User: Which surface of single-stranded DNA-binding protein does this nanobody cover?

Target: MNSVQILGNLARDPEVRFTKTGRAVASFTVAATNTYFDSTTNEQKEQTAFINCVAWGKLGEAAGNLRKGSRCFVEGRLNTRSYETQDGQKRYVTEVVANFVGTSLDTQNTDSFGGGSSNFDNFGSSNDENIPF

Starting nanobody: QVQLQESGGGLVQPGGSLRLSCAASGSDFDIYSMGWYRQAPGKQREQVATIGYLGTTFYADSVKGRFTISRDNAKNTVYLQMNSLKPEDTAVYYCNAYYSDRYGREYTSWGQGTQVTVSS

Backbone model:
């Protein structure tokens, strides 16, 4: 089995490119932060993992509309690929190939950074104009 | 499957402008990624510009700042505005449409091409 679920925030704006046949691909990095208690130092500490993700096709172009700091969920699989640097060194990168990308729900608009007026304190809240089903 | 027909090519002097149009017929234009490609004699076909179904654009480095791709979903048409044309832009320009369905099947359509010639 090869399945990954990541919840976090985008570390930077996504990058969208198109293959020579016209297929979209988006690259983005999810910052997933865990908080834990270190009993040896008696302190609360944080660890952040920066997870490289790619999304293809329609999902990719849609994911490209996210921004730095957007709260997102990614479901997909791990994939490893290689490339050469300018110096000719072979490098390996592991990334999540997304099957699904989701974002936080929100019932109110956010201001310029979402400061203090939202009933949800979620970063990256959406416009409520989409509420009716 | 979508059918594509290019128009707007022709002969133009260096520094001139042309607007290419690609009219699409068939199903569901708004779900396709649309693009312009070109092929000069003796060279391989190269990507010029692409516009995704959400409006995201991409340009080859050789045309950035001079060419603009746009789409009009109401008219099922994609455009390439070509400004500051150079002799090296001389090529047959092809319209392309790309779509991948929910099962991963890929659909690609090409137009017949339109000639652009930039010469004095």

Reply: It covers two strands and their connecting loop, from target Val16 to Arg23, plus a helix bearing Lys58, Glu61 and Ala62. All structures and outcomes here are predicted, not measured. Nanobody numbering is sequential, and each mutant is compared with the parent, the best design so far.

User: In CDR1, Ile31 grazes target Lys58, and Ser33 grazes Phe18 and Gly22. Does I31Y with S33L enhance binding?

Reply: No, predicted binding falls, and no reliable pose emerges. The larger side chains may crowd the interface, but either could be responsible.

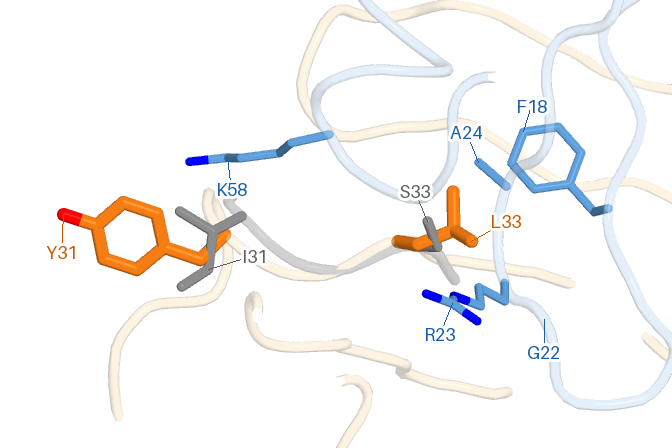
I31Y and S33L near target Phe18, Gly22 and Lys58, with old side chains gray, new ones orange and target residues blue. The close-ups each come from a single predicted structure, whose polar contacts are dashed; the text counts only contacts that most of the models share.

User: CDR3's Thr108 has no lasting target contact. Say what T108V does to the interaction.

Reply: It tightens the modelled interaction and is kept. Val108 brushes target Thr21, whose backbone gains a hydrogen bond from binder Asn96. Replacing a hydroxyl with a methyl may help seat that loop.

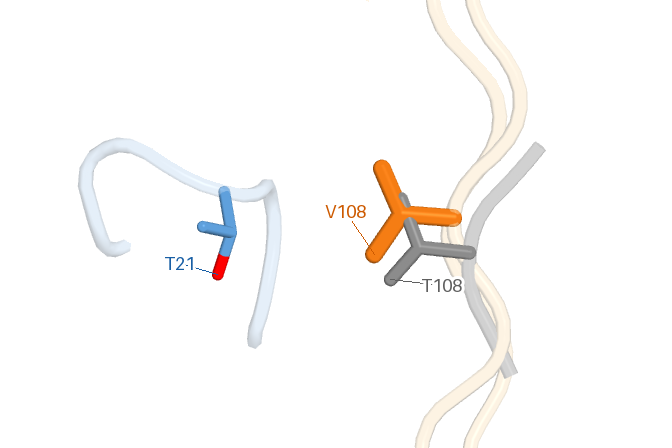
T108V beside target Thr21.

User: CDR2's Gly55 hydrogen-bonds through its backbone to target Glu61, and Val108 brushes Thr21. Is G55Y with V108N a stronger binder than the parent?

Reply: No, it is predicted to be far weaker, with no trustworthy pose. Tyrosine could distort CDR2, or polar asparagine could suit position 108 poorly.

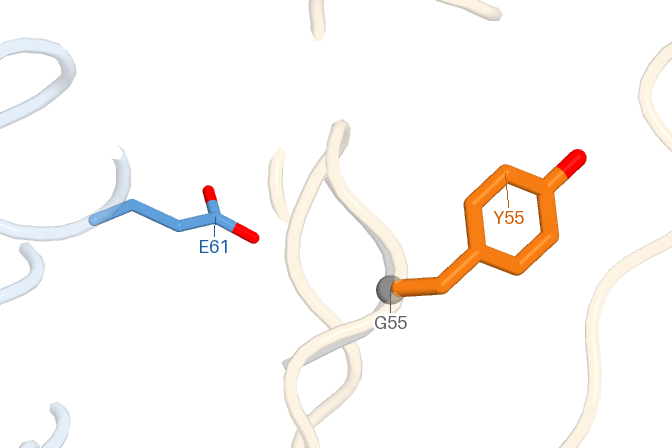
G55Y near target Glu61.

User: Binder Leu54 lies against target Glu61 and Ala62, and its backbone bonds to Glu61. Is L54K an improvement?

Reply: No, a large predicted step backward, leaving the pose uncertain. Despite the nearby acid, leucine's nonpolar fit probably matters more than a positive charge.

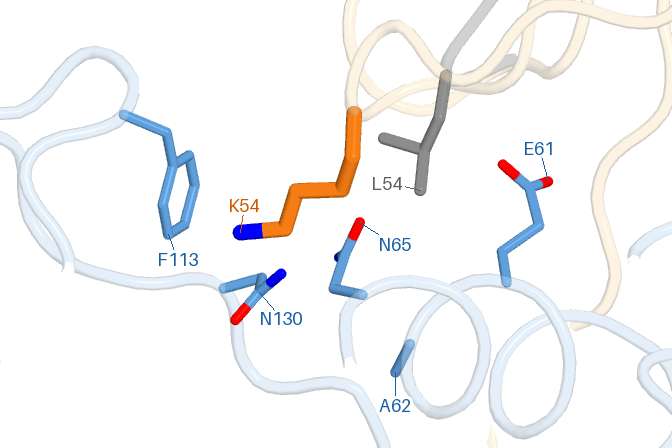
L54K near target Glu61 and Ala62.

User: Binder Leu54 and Gly55 both offer backbone bonds to target Glu61. Does L54I with G55A leave binding unchanged?

Reply: No, predicted binding drops sharply, without a dependable pose. Earlier branching or an added methyl might disturb the turn around Glu61.

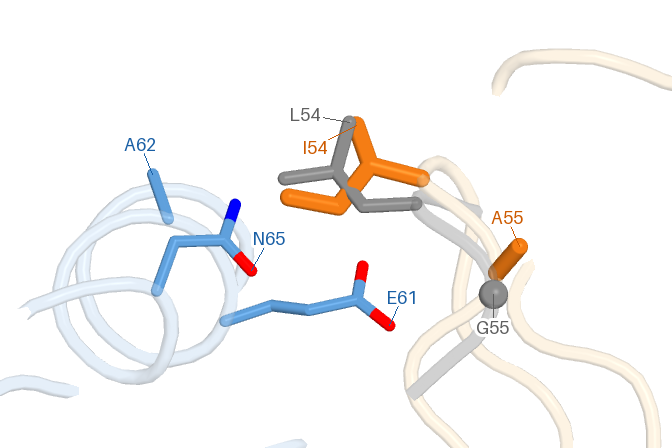
L54I and G55A near target Glu61 and Ala62.

User: CDR2's Thr50 rests on target Phe18, while CDR3's Tyr107 has no persistent contact. Does T50Q with Y107H enhance binding?

Reply: Yes, predicted binding improves, and both changes carry forward. Gln50 reaches target Gly22 as well as Phe18, and binder Ser33 bonds to Gly22's backbone, though binder Tyr53 stops packing against Glu61. His107 stays clear. Glutamine's reach is a plausible explanation, but neither change is isolated.

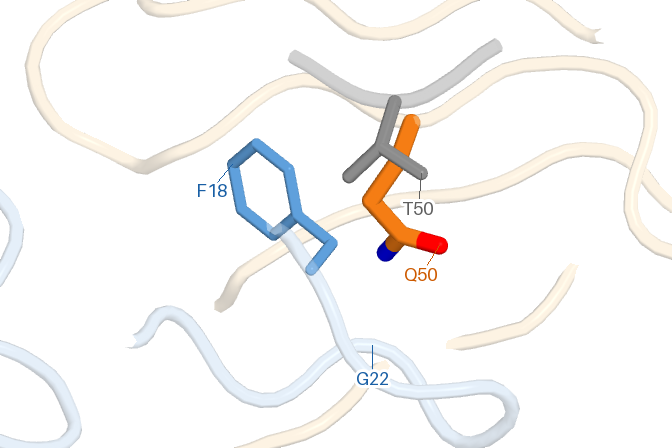
T50Q with target Phe18 and Gly22.

User: Binder Gly55 has its backbone bond to target Glu61. Say what G55L alone does.

Reply: It greatly loosens the modelled interaction. The bond survives, so contacts don't explain the loss. The turn may need a backbone shape that glycine adopts most easily.

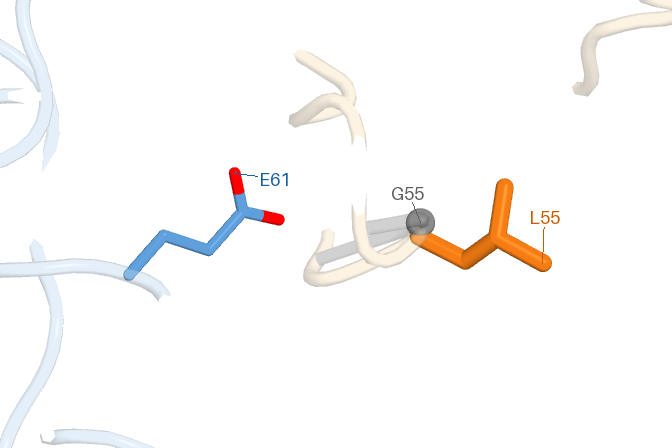
G55L beside target Glu61.

User: Binder Gly52 skims target Phe18 and Glu61, and Gly55 bonds to Glu61. Is G52A with G55F stronger?

Reply: No, far weaker in the prediction, with no convincing pose. Losing Gly55 could suffice, so Ala52's effect is unknown.

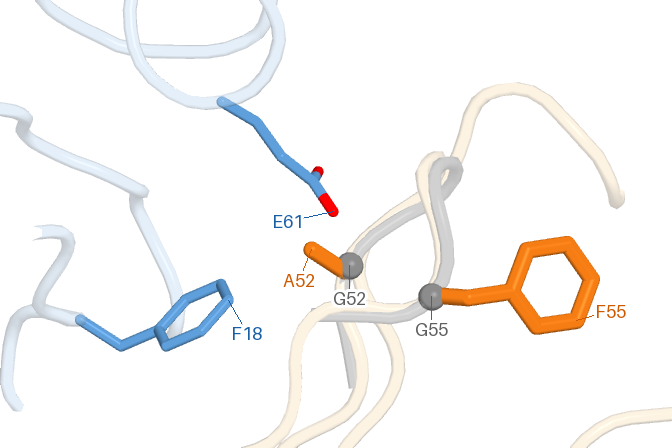
G52A and G55F laid onto the parent's pose, near target Phe18 and Glu61.

User: Binder Tyr53 packs against target Lys58 and hydrogen-bonds to its backbone and to Glu61. CDR3's Tyr98 covers Gly22 and Arg23, bonding to the latter. Is Y53D with Y98L an improvement?

Reply: No, the predictions are roughly equal, so the parent stays. Asp53 loses the Lys58 bond and brings like charge near Glu61. Leu98 covers target Thr21 through Arg23. Binder Tyr37, Leu54 and Ser100 gain contacts, while binder Glu106 loses its salt bridge to Arg23. Gains and losses may cancel.

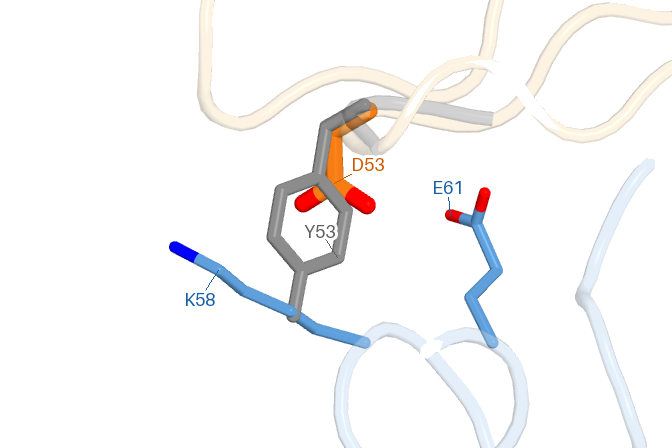
Y53D near target Lys58 and Glu61, with the parent laid onto the new pose.

User: CDR3's Ser100 has no stable target contact. Does S100R leave binding unchanged?

Reply: No, predicted binding goes down. Arg100 presses against target Arg23, where the two positive charges probably repel.

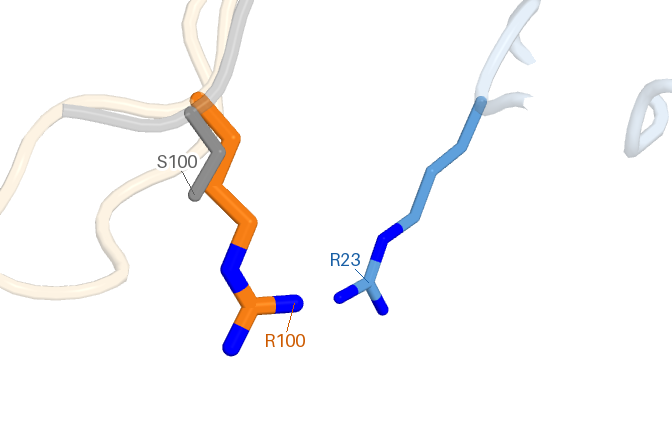
S100R beside target Arg23.

User: Binder Leu54 touches target Glu61 and Ala62. Thr56 touches Val16 and Phe18, and bonds to Glu61 through backbone and side chain. Does L54I with T56P enhance binding?

Reply: No, predicted binding falls steeply, and the pose is unresolved. Proline lacks both of threonine's hydrogen-bond donors, although Ile54 may also contribute.

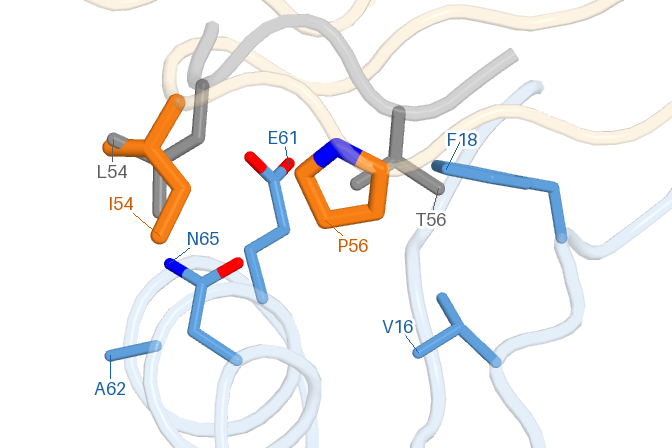
L54I and T56P near target Val16, Phe18, Glu61 and Ala62.

User: Binder Ile51 grazes target Phe18, and Tyr98 lies over Gly22 and Arg23. Say what I51V with Y98R does.

Reply: It loosens the predicted interaction severely, giving no reliable pose. Repulsion from target Arg23 is plausible, but Val51 cannot be excluded.

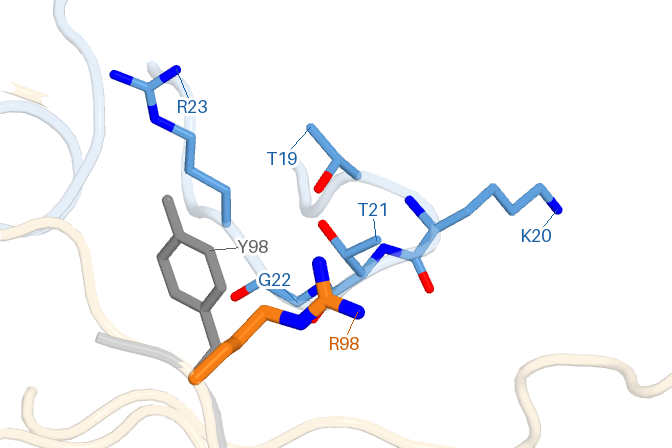
Y98R laid onto the parent's pose, near target Thr21, Gly22 and Arg23.

User: Binder Tyr98 covers target Gly22 and bonds to Arg23. Is Y98N stronger?

Reply: Yes, it is predicted to be stronger and becomes the parent. Asn98 keeps the packing and bonds to target Thr21's backbone. Binder Tyr37 gains a bond to Gly22, and Ser100 and Gly104 to Arg23, though Glu106's salt bridge goes. The small amide seems to let the target loop nestle in.

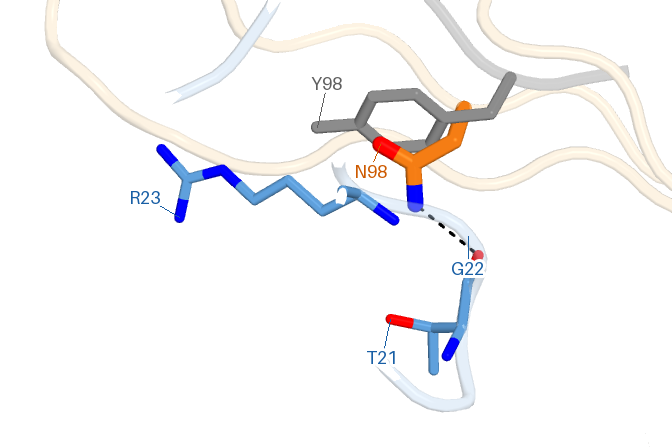
Y98N with target Thr21, Gly22 and Arg23.

User: Binder Asn98 and Glu106 both bond to target Thr21 and touch Arg23. Is N98Y with E106A an improvement?

Reply: No, a predicted step backward. Tyr98 bonds to Arg23 instead of Thr21, Ala106 loses contact, and binder Ser100 and Gly104 release Arg23. Undoing Y98N could explain this, leaving Glu106's share unclear.

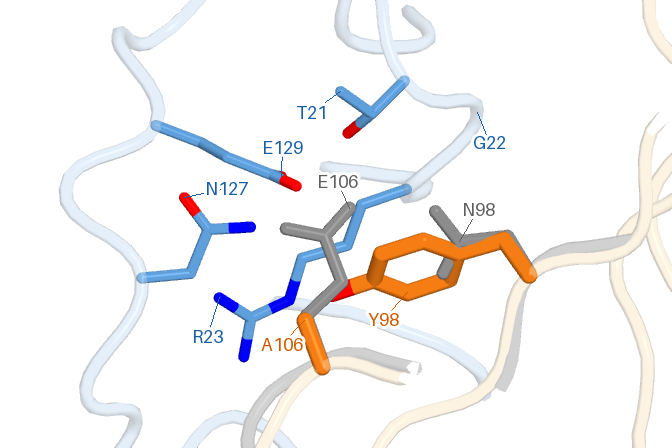
N98Y and E106A near target Thr21 and Arg23, with the parent laid onto the new pose.

User: Binder Ile31 now has no consistent contact, and Ser100 bonds to target Arg23. Does I31D with S100R leave binding unchanged?

Reply: No, predicted binding goes up, and both are kept. Asp31 forms a salt bridge with target Lys58, while Arg100 stays off the target this time. Binder Glu106 trades its Thr21 bond for an Arg23 salt bridge, Tyr37 packs against Thr21, and Gly104 releases Arg23. Since S100R alone hurt an earlier parent, Asp31 is the likelier contributor, though it is not isolated.

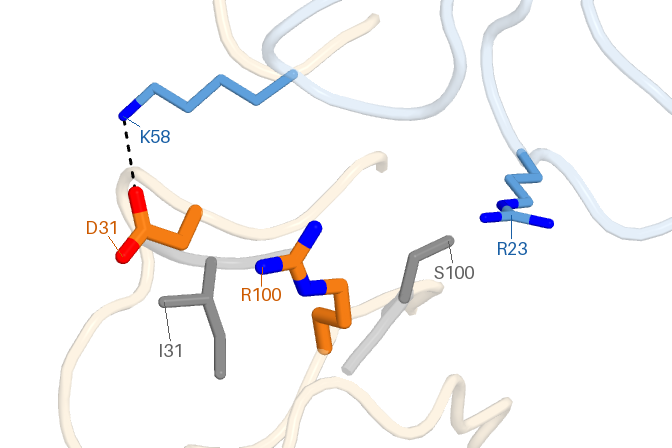
I31D and S100R with target Lys58 and Arg23.

User: Binder Gly52 skims target Phe18 and Glu61, and Gly55 still bonds to Glu61. Does G52P with G55L enhance binding?

Reply: No, predicted binding is greatly reduced, without a credible pose. G55L was already costly alone, and proline may add strain.

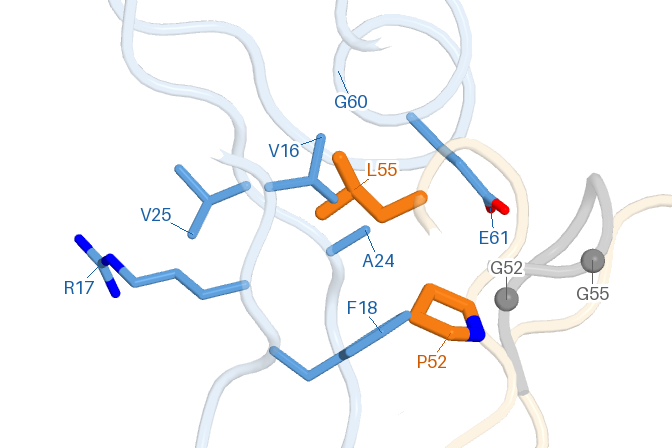
G52P and G55L laid onto the parent's pose, near target Phe18 and Glu61.

User: Binder Val108 lightly touches target Thr21. Say what V108S does.

Reply: It loosens the modelled interaction. Ser108 loses contact, binder Asn96 loses its Thr21 bond, and Tyr37 and Asn98 stop packing against Thr21 and Arg23, respectively. As with the threonine comparison, a nonpolar side chain seems to support neighbouring contacts.

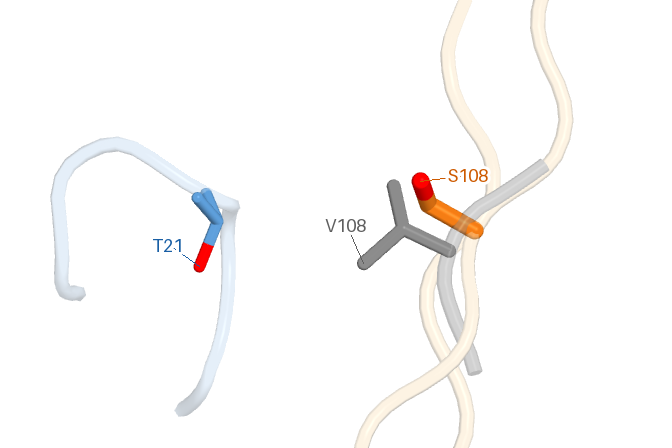
V108S near target Thr21.

User: Which design is best overall, and what does this target want?

Reply: The best carries I31D, T50Q, Y98N, S100R, Y107H and T108V. It has a confident modelled interface and is predicted to bind far better than the start.

Final nanobody: QVQLQESGGGLVQPGGSLRLSCAASGSDFDDYSMGWYRQAPGKQREQVAQIGYLGTTFYADSVKGRFTISRDNAKNTVYLQMNSLKPEDTAVYYCNANYRDRYGREHVSWGQGTQVTVSS

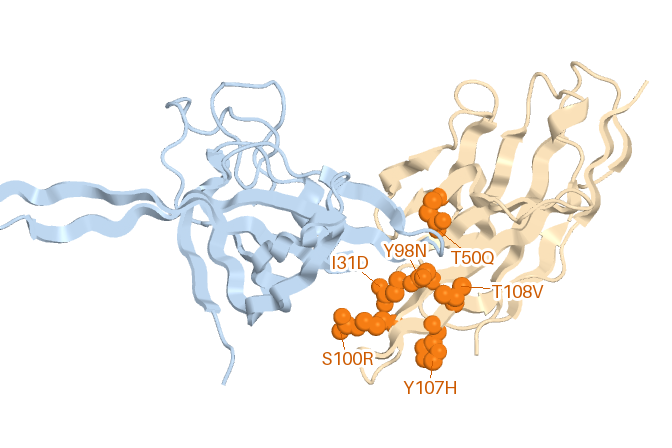
The final complex, with the target pale blue, the binder pale orange and changed side chains as orange spheres.

At the target's helix, the predictions favor keeping binder Leu54, Gly55 and Thr56, whose backbones hold Glu61. Leucine supplies nonpolar packing, glycine probably permits the turn, and threonine adds a hydroxyl bond. Binder Tyr53 lies along this helix, while Gln50, Thr56 and Phe58 cover target Phe18.

Along the target's loop, they favor polar groups that meet its backbone, from binder Ser33, Tyr37, Gln47, Asn96 and especially the compact Asn98, supported by nonpolar Val108. Acids at binder positions 31 and 106 complement target Lys58 and Arg23, though neither is tested alone.

The predictions argue against a side chain at binder position 55, lysine at 54, a polar residue at 108, and positive charge pressed against target Arg23.